The starting design is a 66-residue minibinder directed against a phosphoesterase.

Target sequence: MRVGVVSDSHGEIKNLKRAVEKLIEKHSVEVIVHLGDNYDDAVVLKNLGIKVIRVPGVFSNHYQNKNIFNRVVETFNGKRVLITHTEKSHENDLPDDLKPEELIGKKAVDVVFYGHTHIPKVEERQGILYVNPGHLKTMDKKGYPPSFAVVDFQNKVNVTIYTLEGEIVQNKVFLTTLERFDFPFTAHT

Starting binder sequence: MTEEEFQKRLAELSERELFLEFLEELEEQGLLSKLTKKQRKKLGKYSKKYDIPLFFIEDGKKILYR

Backbone model:
Amino acid sequence: MRVGVVSDSHGEIKNLKRAVEKLIEKHSVEVIVHLGDNYDDAVVLKNLGIKVIRVPGVFSNHYQNKNIFNRVVETFNGKRVLITHTEKSHENDLPDDLKPEELIGKKAVDVVFYGHTHIPKVEERQGILYVNPGHLKTMDKKGYPPSFAVVDFQNKVNVTIYTLEGEIVQNKVFLTTLERFDFPFTAHT
Amino acid sequence: MTEEEFQKRLAELSERELFLEFLEELEEQGLLSKLTKKQRKKLGKYSKKYDIPLFFIEDGKKILYR
């Protein structure tokens, strides 16, 4: 299962559409995840015939709307994924929001999709894979070009971050946990 | 940051996106939680104008500035 991940489009609708076009047409993703900033930017993706999962950025009125989930856990091909704007709990969290530290501490998730920093990054920490697709701004003060992530969920998780122009920023392949690896499964057919 | 630096940066906040970027910068620098009440009130005007909620912890309570 391939998942396209975008974040921090900051009203750059043209760049968001360019990224999603590549995700659908070139990378054949089945789901688009938008990690916020801004929640309303992802509305342009509503009628593309693809599942869109979105969470709001912490500095938005959407984040204070109790009818909108600020954090969700999804399962992609048996991998549990925390979808969140910020990697850590934030002052603007609502009382009932999922707490990343609790989910991570309990090993309740295998992968974390996060944004906010505008820094594209893939890393493993303590058996959990962290993926930040970067931002989609034309010009960002941190100097990273606009980017997105393709995450291929198979037995291993293959992550590639591309610039909007198609250059590979990072590529990593991970086994999500040793506990999953120790699972005594044998195919007999 | 000094009050003079703060006022200079406020004068640059002509759009919602610039205000959002300023909040993110203050957060990254660890300065957002250190703003004075006077500074928080001034940001509250931008929070209202650009419809971005601004919270601070004061006396153990979360306070909304608008």

The binder lies across a site made mostly of loops. Along its second helix, L20, L23 and E27 gather around the target's F59, E17 and E27 hydrogen-bond to target histidines, and E21, E25 and E28 pair with the target's K137, K141 and K142. A binder loop spanning D51 to F55 meets F59 and the neighbouring S60, N61 and Q64.

All structures and outcomes here are computed rather than measured, with changes in binding reflecting how a model rates each interface. Every variant is built from, and compared with, the best design so far, called the incumbent.

## Variant 1: P53V

The binder's loop residue P53 rests against the target's S60, N61 and Q64. With valine in its place, the modelled interface deteriorates sharply. No reliable pose emerges, so contacts cannot explain the result, although proline's ring may help hold this loop in shape.

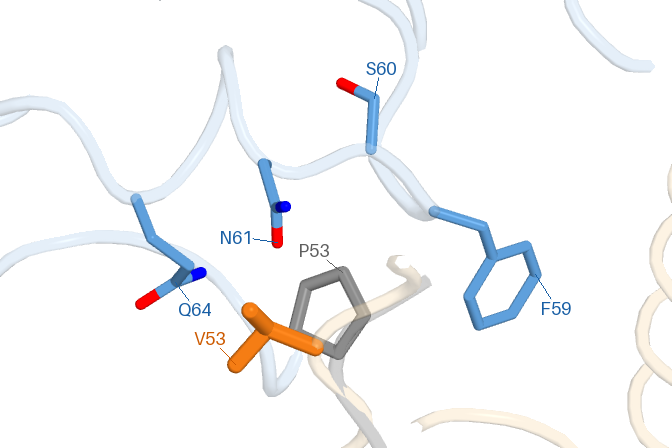
P53V laid onto the earlier pose near target F59, S60, N61 and Q64, with the old side chain gray, the new one orange and target residues blue. The close-ups each come from a single predicted structure, whose polar contacts are dashed; the text goes by what most predictions agree on, which may be fewer bonds.

## Variant 2: K8R, L31I, P53V

The same change at P53 is joined by K8R in the first helix and L31I in a loop, neither position having a steady target contact. The variant scores far below the incumbent. Its placement is uncertain, and the conservative additions evidently do not compensate for P53V.

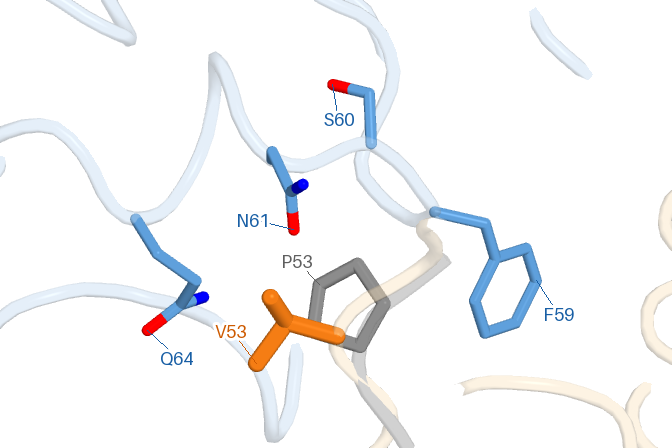
P53V laid onto the earlier pose, beside target F59, S60, N61 and Q64.

## Variant 3: E21W

On the second helix, E21 forms a salt bridge with the target's K137. Tryptophan here brings a predicted loss. The model cannot place the binder with confidence, but a bulky neutral ring is plausibly a poor substitute for an acid facing lysine.

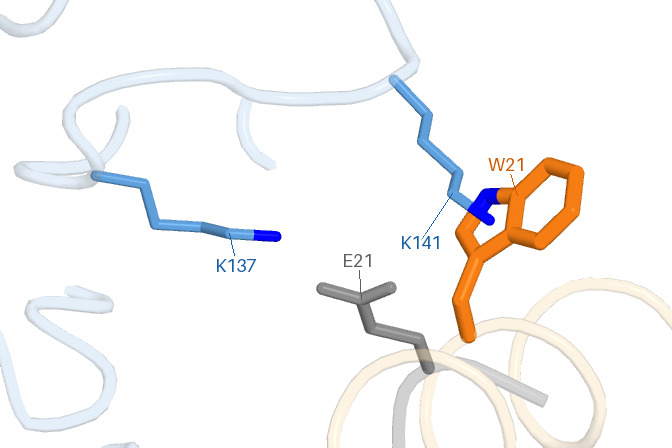
E21W with target K137 and K141.

## Variant 4: L10I, S47A, P53V

L10 in the first helix and S47 in the third make no lasting contact with the target, while P53 lies against target residues 60, 61 and 64. Changing all three makes the modelled interaction much weaker. Again no dependable pose results, as with P53V alone.

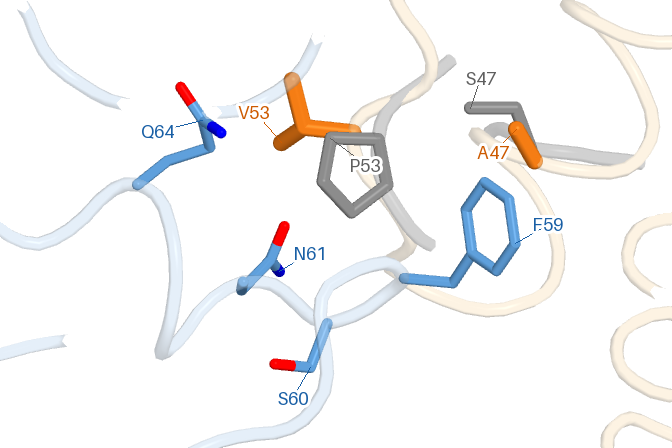
P53V and S47A laid onto the earlier pose, with target F59, S60, N61 and Q64.

## Variant 5: E21R, L32R, R66S

These changes replace the acid paired with the target's K137, a loop leucine touching its F59, and a terminal arginine that grazes its N61. The predicted loss is large, and the binding position is unresolved. Arginine could repel K137 or sit poorly against F59, but the effects cannot be separated.

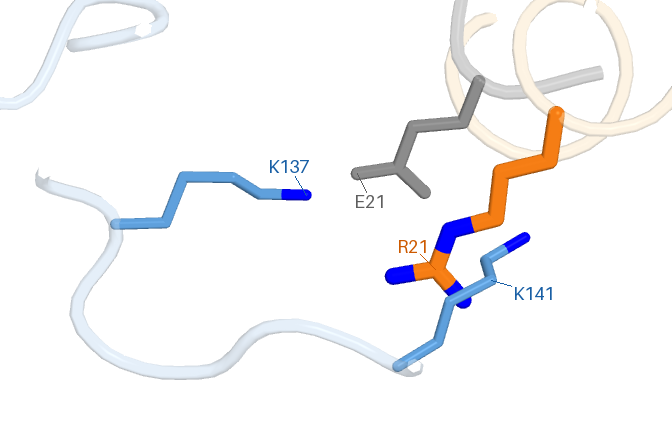
E21R laid onto the earlier pose, near target K137 and K141.

## Variant 6: E21D, I52M, P53V

E21, the partner of target K137, is shortened to aspartate. In the loop, I52, which touches target F59, becomes methionine, and P53, against S60, N61 and Q64, becomes valine. The modelled interface improves greatly, and this variant becomes the incumbent.

D21 keeps the salt bridge and adds a backbone-mediated hydrogen bond with target K141, while M52 stays against F59. V53 forms a backbone-to-backbone hydrogen bond with F59 and uses its backbone to bond with target N92. Elsewhere, the binder's R16 and E17 gain hydrogen bonds to target N38, L20 reaches target D37, and E24 leaves F59.

Unlike proline, valine has a backbone NH to donate, which may explain the new pairing with F59. Yet P53V alone scores far below the start, so any benefit appears to depend on the accompanying changes.

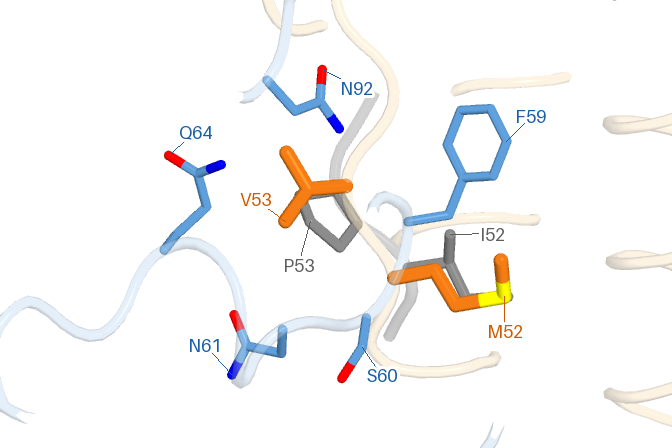
P53V and I52M with target F59, S60, N61, Q64 and N92.

## Variant 7: L23D, E24Y, F56I

On the second helix, L23 contacts target F59, and E24 touches H116 while lying near the like charges of D8 and D37. F56, on the first strand, only brushes target E91. The triple change scores far below the incumbent, with no trustworthy pose. Putting a charge against F59 is a likely cost, though it is not isolated.

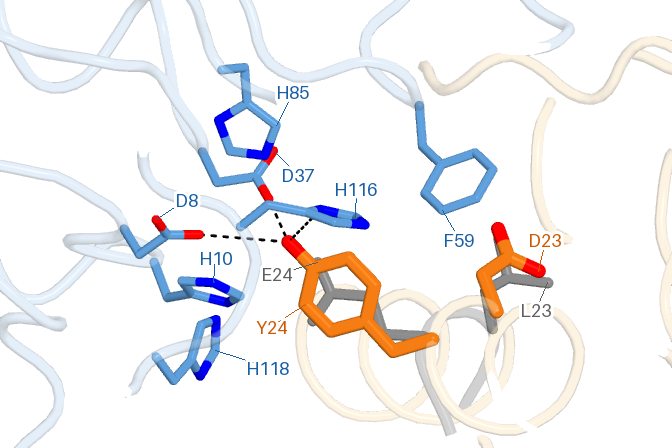
E24Y and L23D among target D8, H10, D37, F59, H85, H116 and H118.

## Variant 8: M52I, V53P, L54F

Two loop positions revert, and their neighbour grows. Beforehand, M52 and L54 touch target F59, and V53 bonds to its backbone. The modelled interaction gets much weaker. I52 still meets F59, but P53 lacks the backbone bonds to F59 and N92, and F54 finds no steady partner. D21 remains, so it is not enough to sustain the predicted gain with this loop.

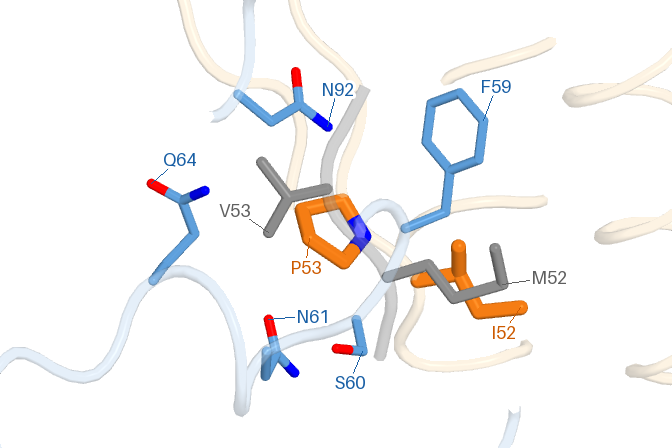
V53P and M52I with target F59, S60, N61, Q64 and N92.

## Variant 9: L23A, E27Q, F55G

The helix residues L23 and E27 both touch target F59, and E27 also hydrogen-bonds to H90 and H116. The loop's F55 leans on target Q64 and N92. Changing them together produces a large predicted loss and no settled pose. Lost nonpolar surface, lost charge and a looser loop could each contribute.

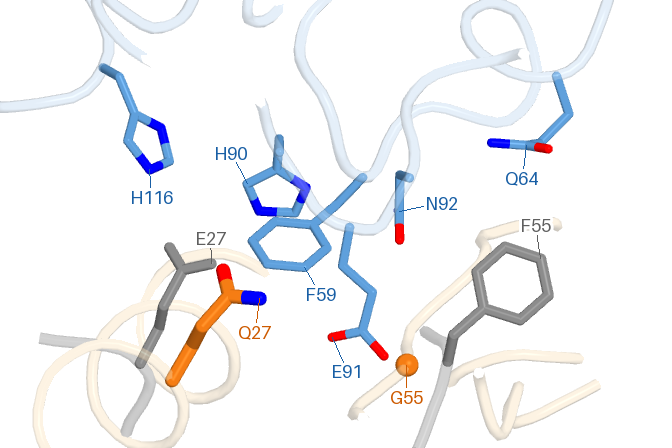
E27Q and F55G laid onto the earlier pose, with target F59, Q64, H90, E91, N92 and H116.

## Variant 10: L54V

The loop's L54, which lies against target F59, is trimmed to valine. The modelled interface improves, and the change is carried forward into a new incumbent. V54 touches the same ring, so the contacts offer no clear explanation. A compact, beta-branched side chain may suit the loop's shape better.

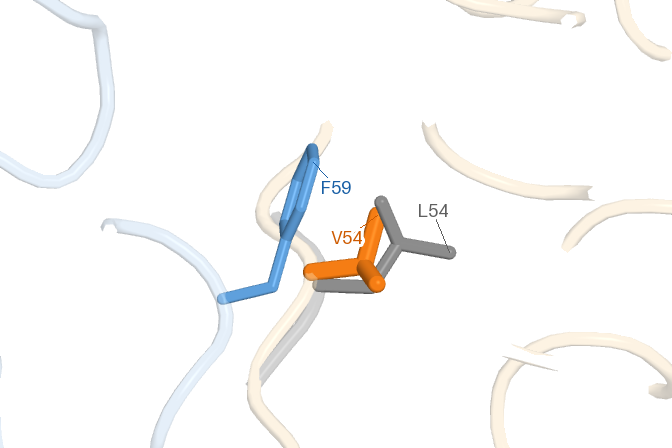
L54V beside target F59.

## Variant 11: E27W

Tryptophan replaces E27, the helix residue that touches target F59 and hydrogen-bonds to H90 and H116. The result scores far below the incumbent. W27 reaches target F59, T86, H90 and H116 and bonds to H90 and E91, but the hydrogen bond to H116 is gone. Broader contact apparently cannot replace a carboxylate bridging the histidines.

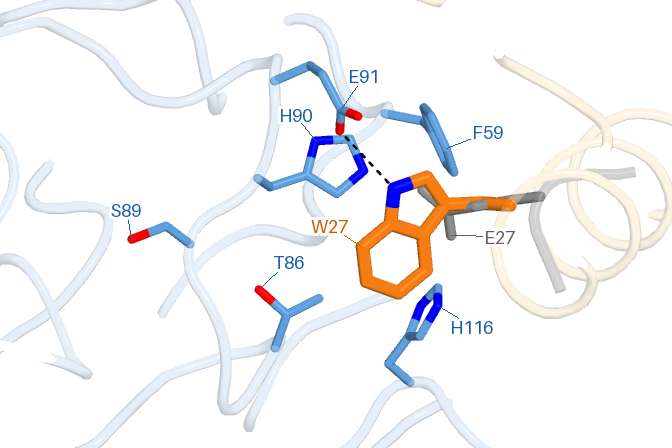
E27W with target F59, T86, S89, H90, E91 and H116.

## Variant 12: L20E

L20, on the second helix, nestles against the target's H10, D37 and F59. With glutamate there, the modelled interface deteriorates markedly. E20 hydrogen-bonds to H10 but loses F59 and brings a negative charge close to D37. The binder's R16 also loses its bond to N38, and E17 leaves H10 while pairing with K137. Repulsion and lost hydrophobic packing are the likely causes.

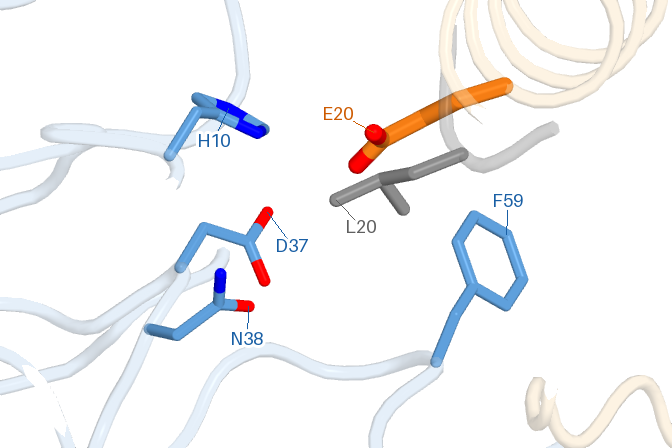
L20E with target H10, D37, N38 and F59.

## Variant 13: D21A, D51S, V53F

On the helix, D21 engages target K137 and K141. In the loop, D51 hydrogen-bonds to target N61, and V53 touches Q64 and bonds to F59 and N92. Replacing all three gives a large predicted loss. A21 forfeits the salt bridge and only skims K141, whereas S51 bonds to N61 through the backbone and F53 retains valine's backbone bonds. The missing acid at 21 is a reasonable suspect, but the loop changes may share the cost.

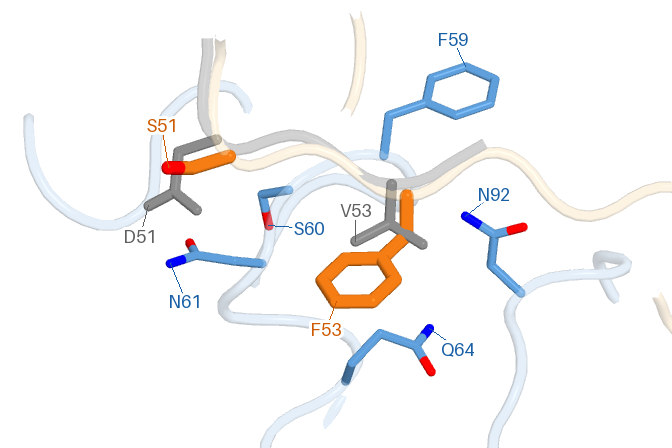
V53F and D51S with target F59, S60, N61, Q64 and N92.

## Variant 14: E27A

Alanine removes most of the E27 side chain, which spans target F59, H90 and H116. The modelled interaction gets far weaker. A27 makes no steady contact with the target. Together with E27W, this suggests that the position needs glutamate's combination of reach and hydrogen-bond acceptors.

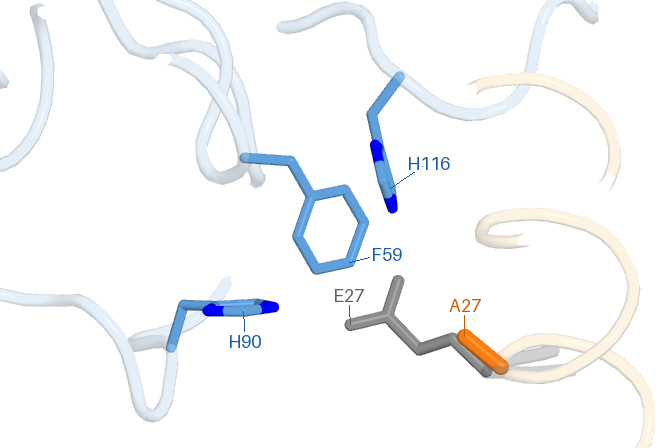
E27A with target F59, H90 and H116.

## Variant 15: F55I

The loop's F55, resting on target Q64 and N92, becomes isoleucine. The modelled interface is essentially unchanged, and the incumbent keeps F55. I55 trades Q64 for target E91, stays against N92 and adds a backbone hydrogen bond to it. An aromatic ring therefore seems dispensable here.

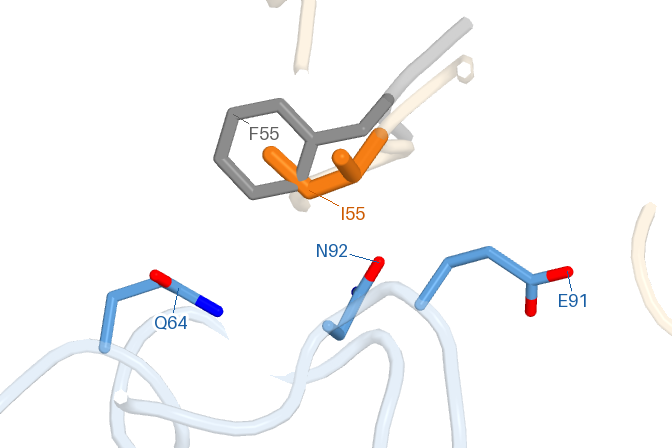
F55I with target Q64, E91 and N92.

## Variant 16: E12K, L20E, V53P

E12, in the first helix, has no steady target contact. L20 sits against target H10, D37 and F59, and V53 pairs with the F59 backbone. The combined variant scores far below the incumbent. K12 remains unengaged, E20 again approaches the like charge of D37, and P53 keeps a bond to N92 but loses the one to F59. Since L20E alone causes a large predicted loss, proline's share is unclear.

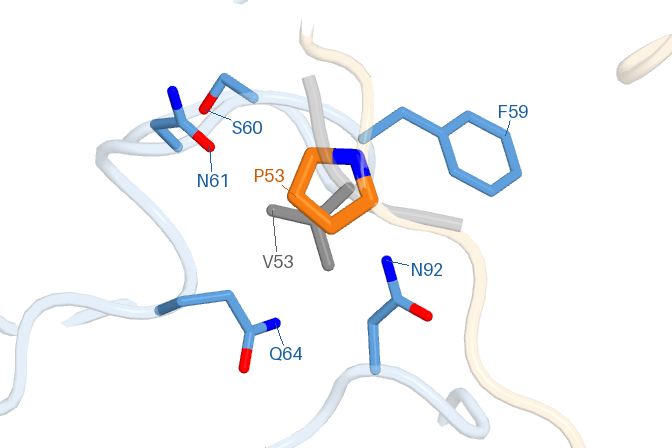
V53P with target F59, S60, N61, Q64 and N92.

## Variant 17: M52I

The loop's M52, in contact with target F59, returns to isoleucine on its own. The predicted loss is large. I52 still touches F59, although the binder's L20 loses contact with target D37. This isolates methionine as important in the present background. The contacts do little to explain why, but its flexible, unbranched chain may let loop and helix settle together around F59.

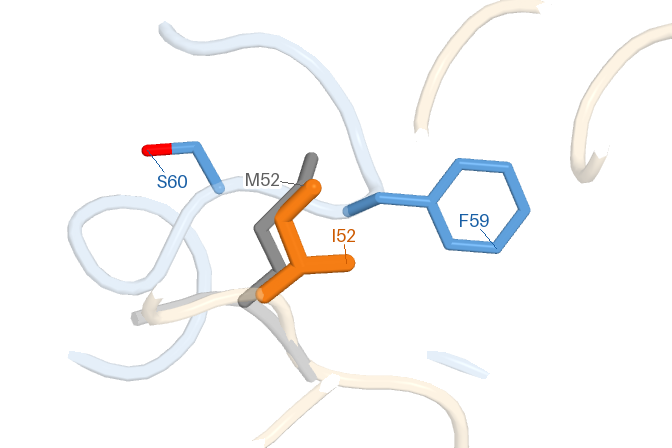
M52I with target F59 and S60.

## Variant 18: E12K, L23N, V53P

E12K alters a position with no steady target contact, L23N replaces a leucine against target F59, and V53P changes the residue bonded to that target residue's backbone. The modelled interface deteriorates severely, leaving no reliable pose. A polar group beside the ring and the missing backbone NH could both be responsible.

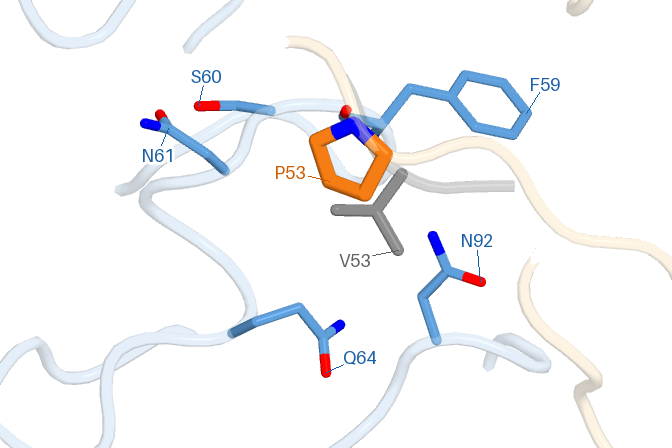
V53P laid onto the earlier pose, with target F59, S60, N61, Q64 and N92.

## What the target favors

The best design overall is variant 10, carrying E21D, I52M, P53V and L54V. It scores far above the start, and its interface is predicted with confidence.

Final binder sequence: MTEEEFQKRLAELSERELFLDFLEELEEQGLLSKLTKKQRKKLGKYSKKYDMVVFFIEDGKKILYR

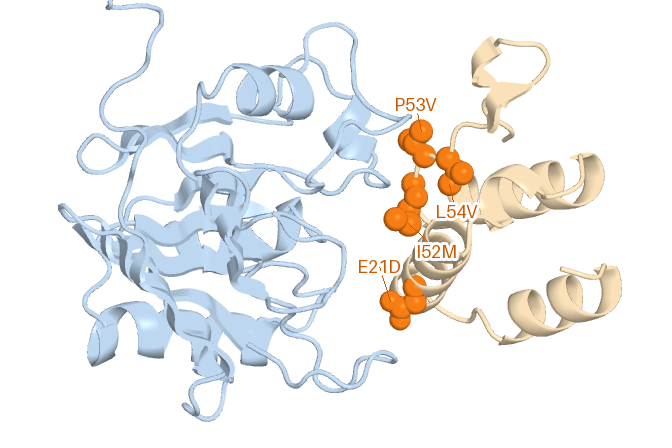
The final complex, with the target pale blue, the binder pale orange and side chains that differ from the start as orange spheres.

The predictions favor a nonpolar cradle around the target's F59, built from the binder's L20, L23, M52 and V54. Shape matters within it: methionine scores far above isoleucine at 52, and valine above leucine at 54. Position 53 appears to need a backbone NH to pair with F59, although valine is favored only in the company of D21 and M52. Position 55 accepts either phenylalanine or isoleucine.

Around this core, the predictions favor glutamate at binder position 27 for the target's H90 and H116, and an acid at 21 for its K137. The binder's E25 and E28 pair with target K141 and K142, and R16 and E17 bond to N38, though none of these is tested by a change.

The changes to avoid, on these predictions, are an acid at binder position 20 beside target D37, alanine or tryptophan at 27, and loss of the negative charge at 21. Small or polar residues at 23 and a return to proline at 53 also look unfavorable, but that evidence comes only from combined changes.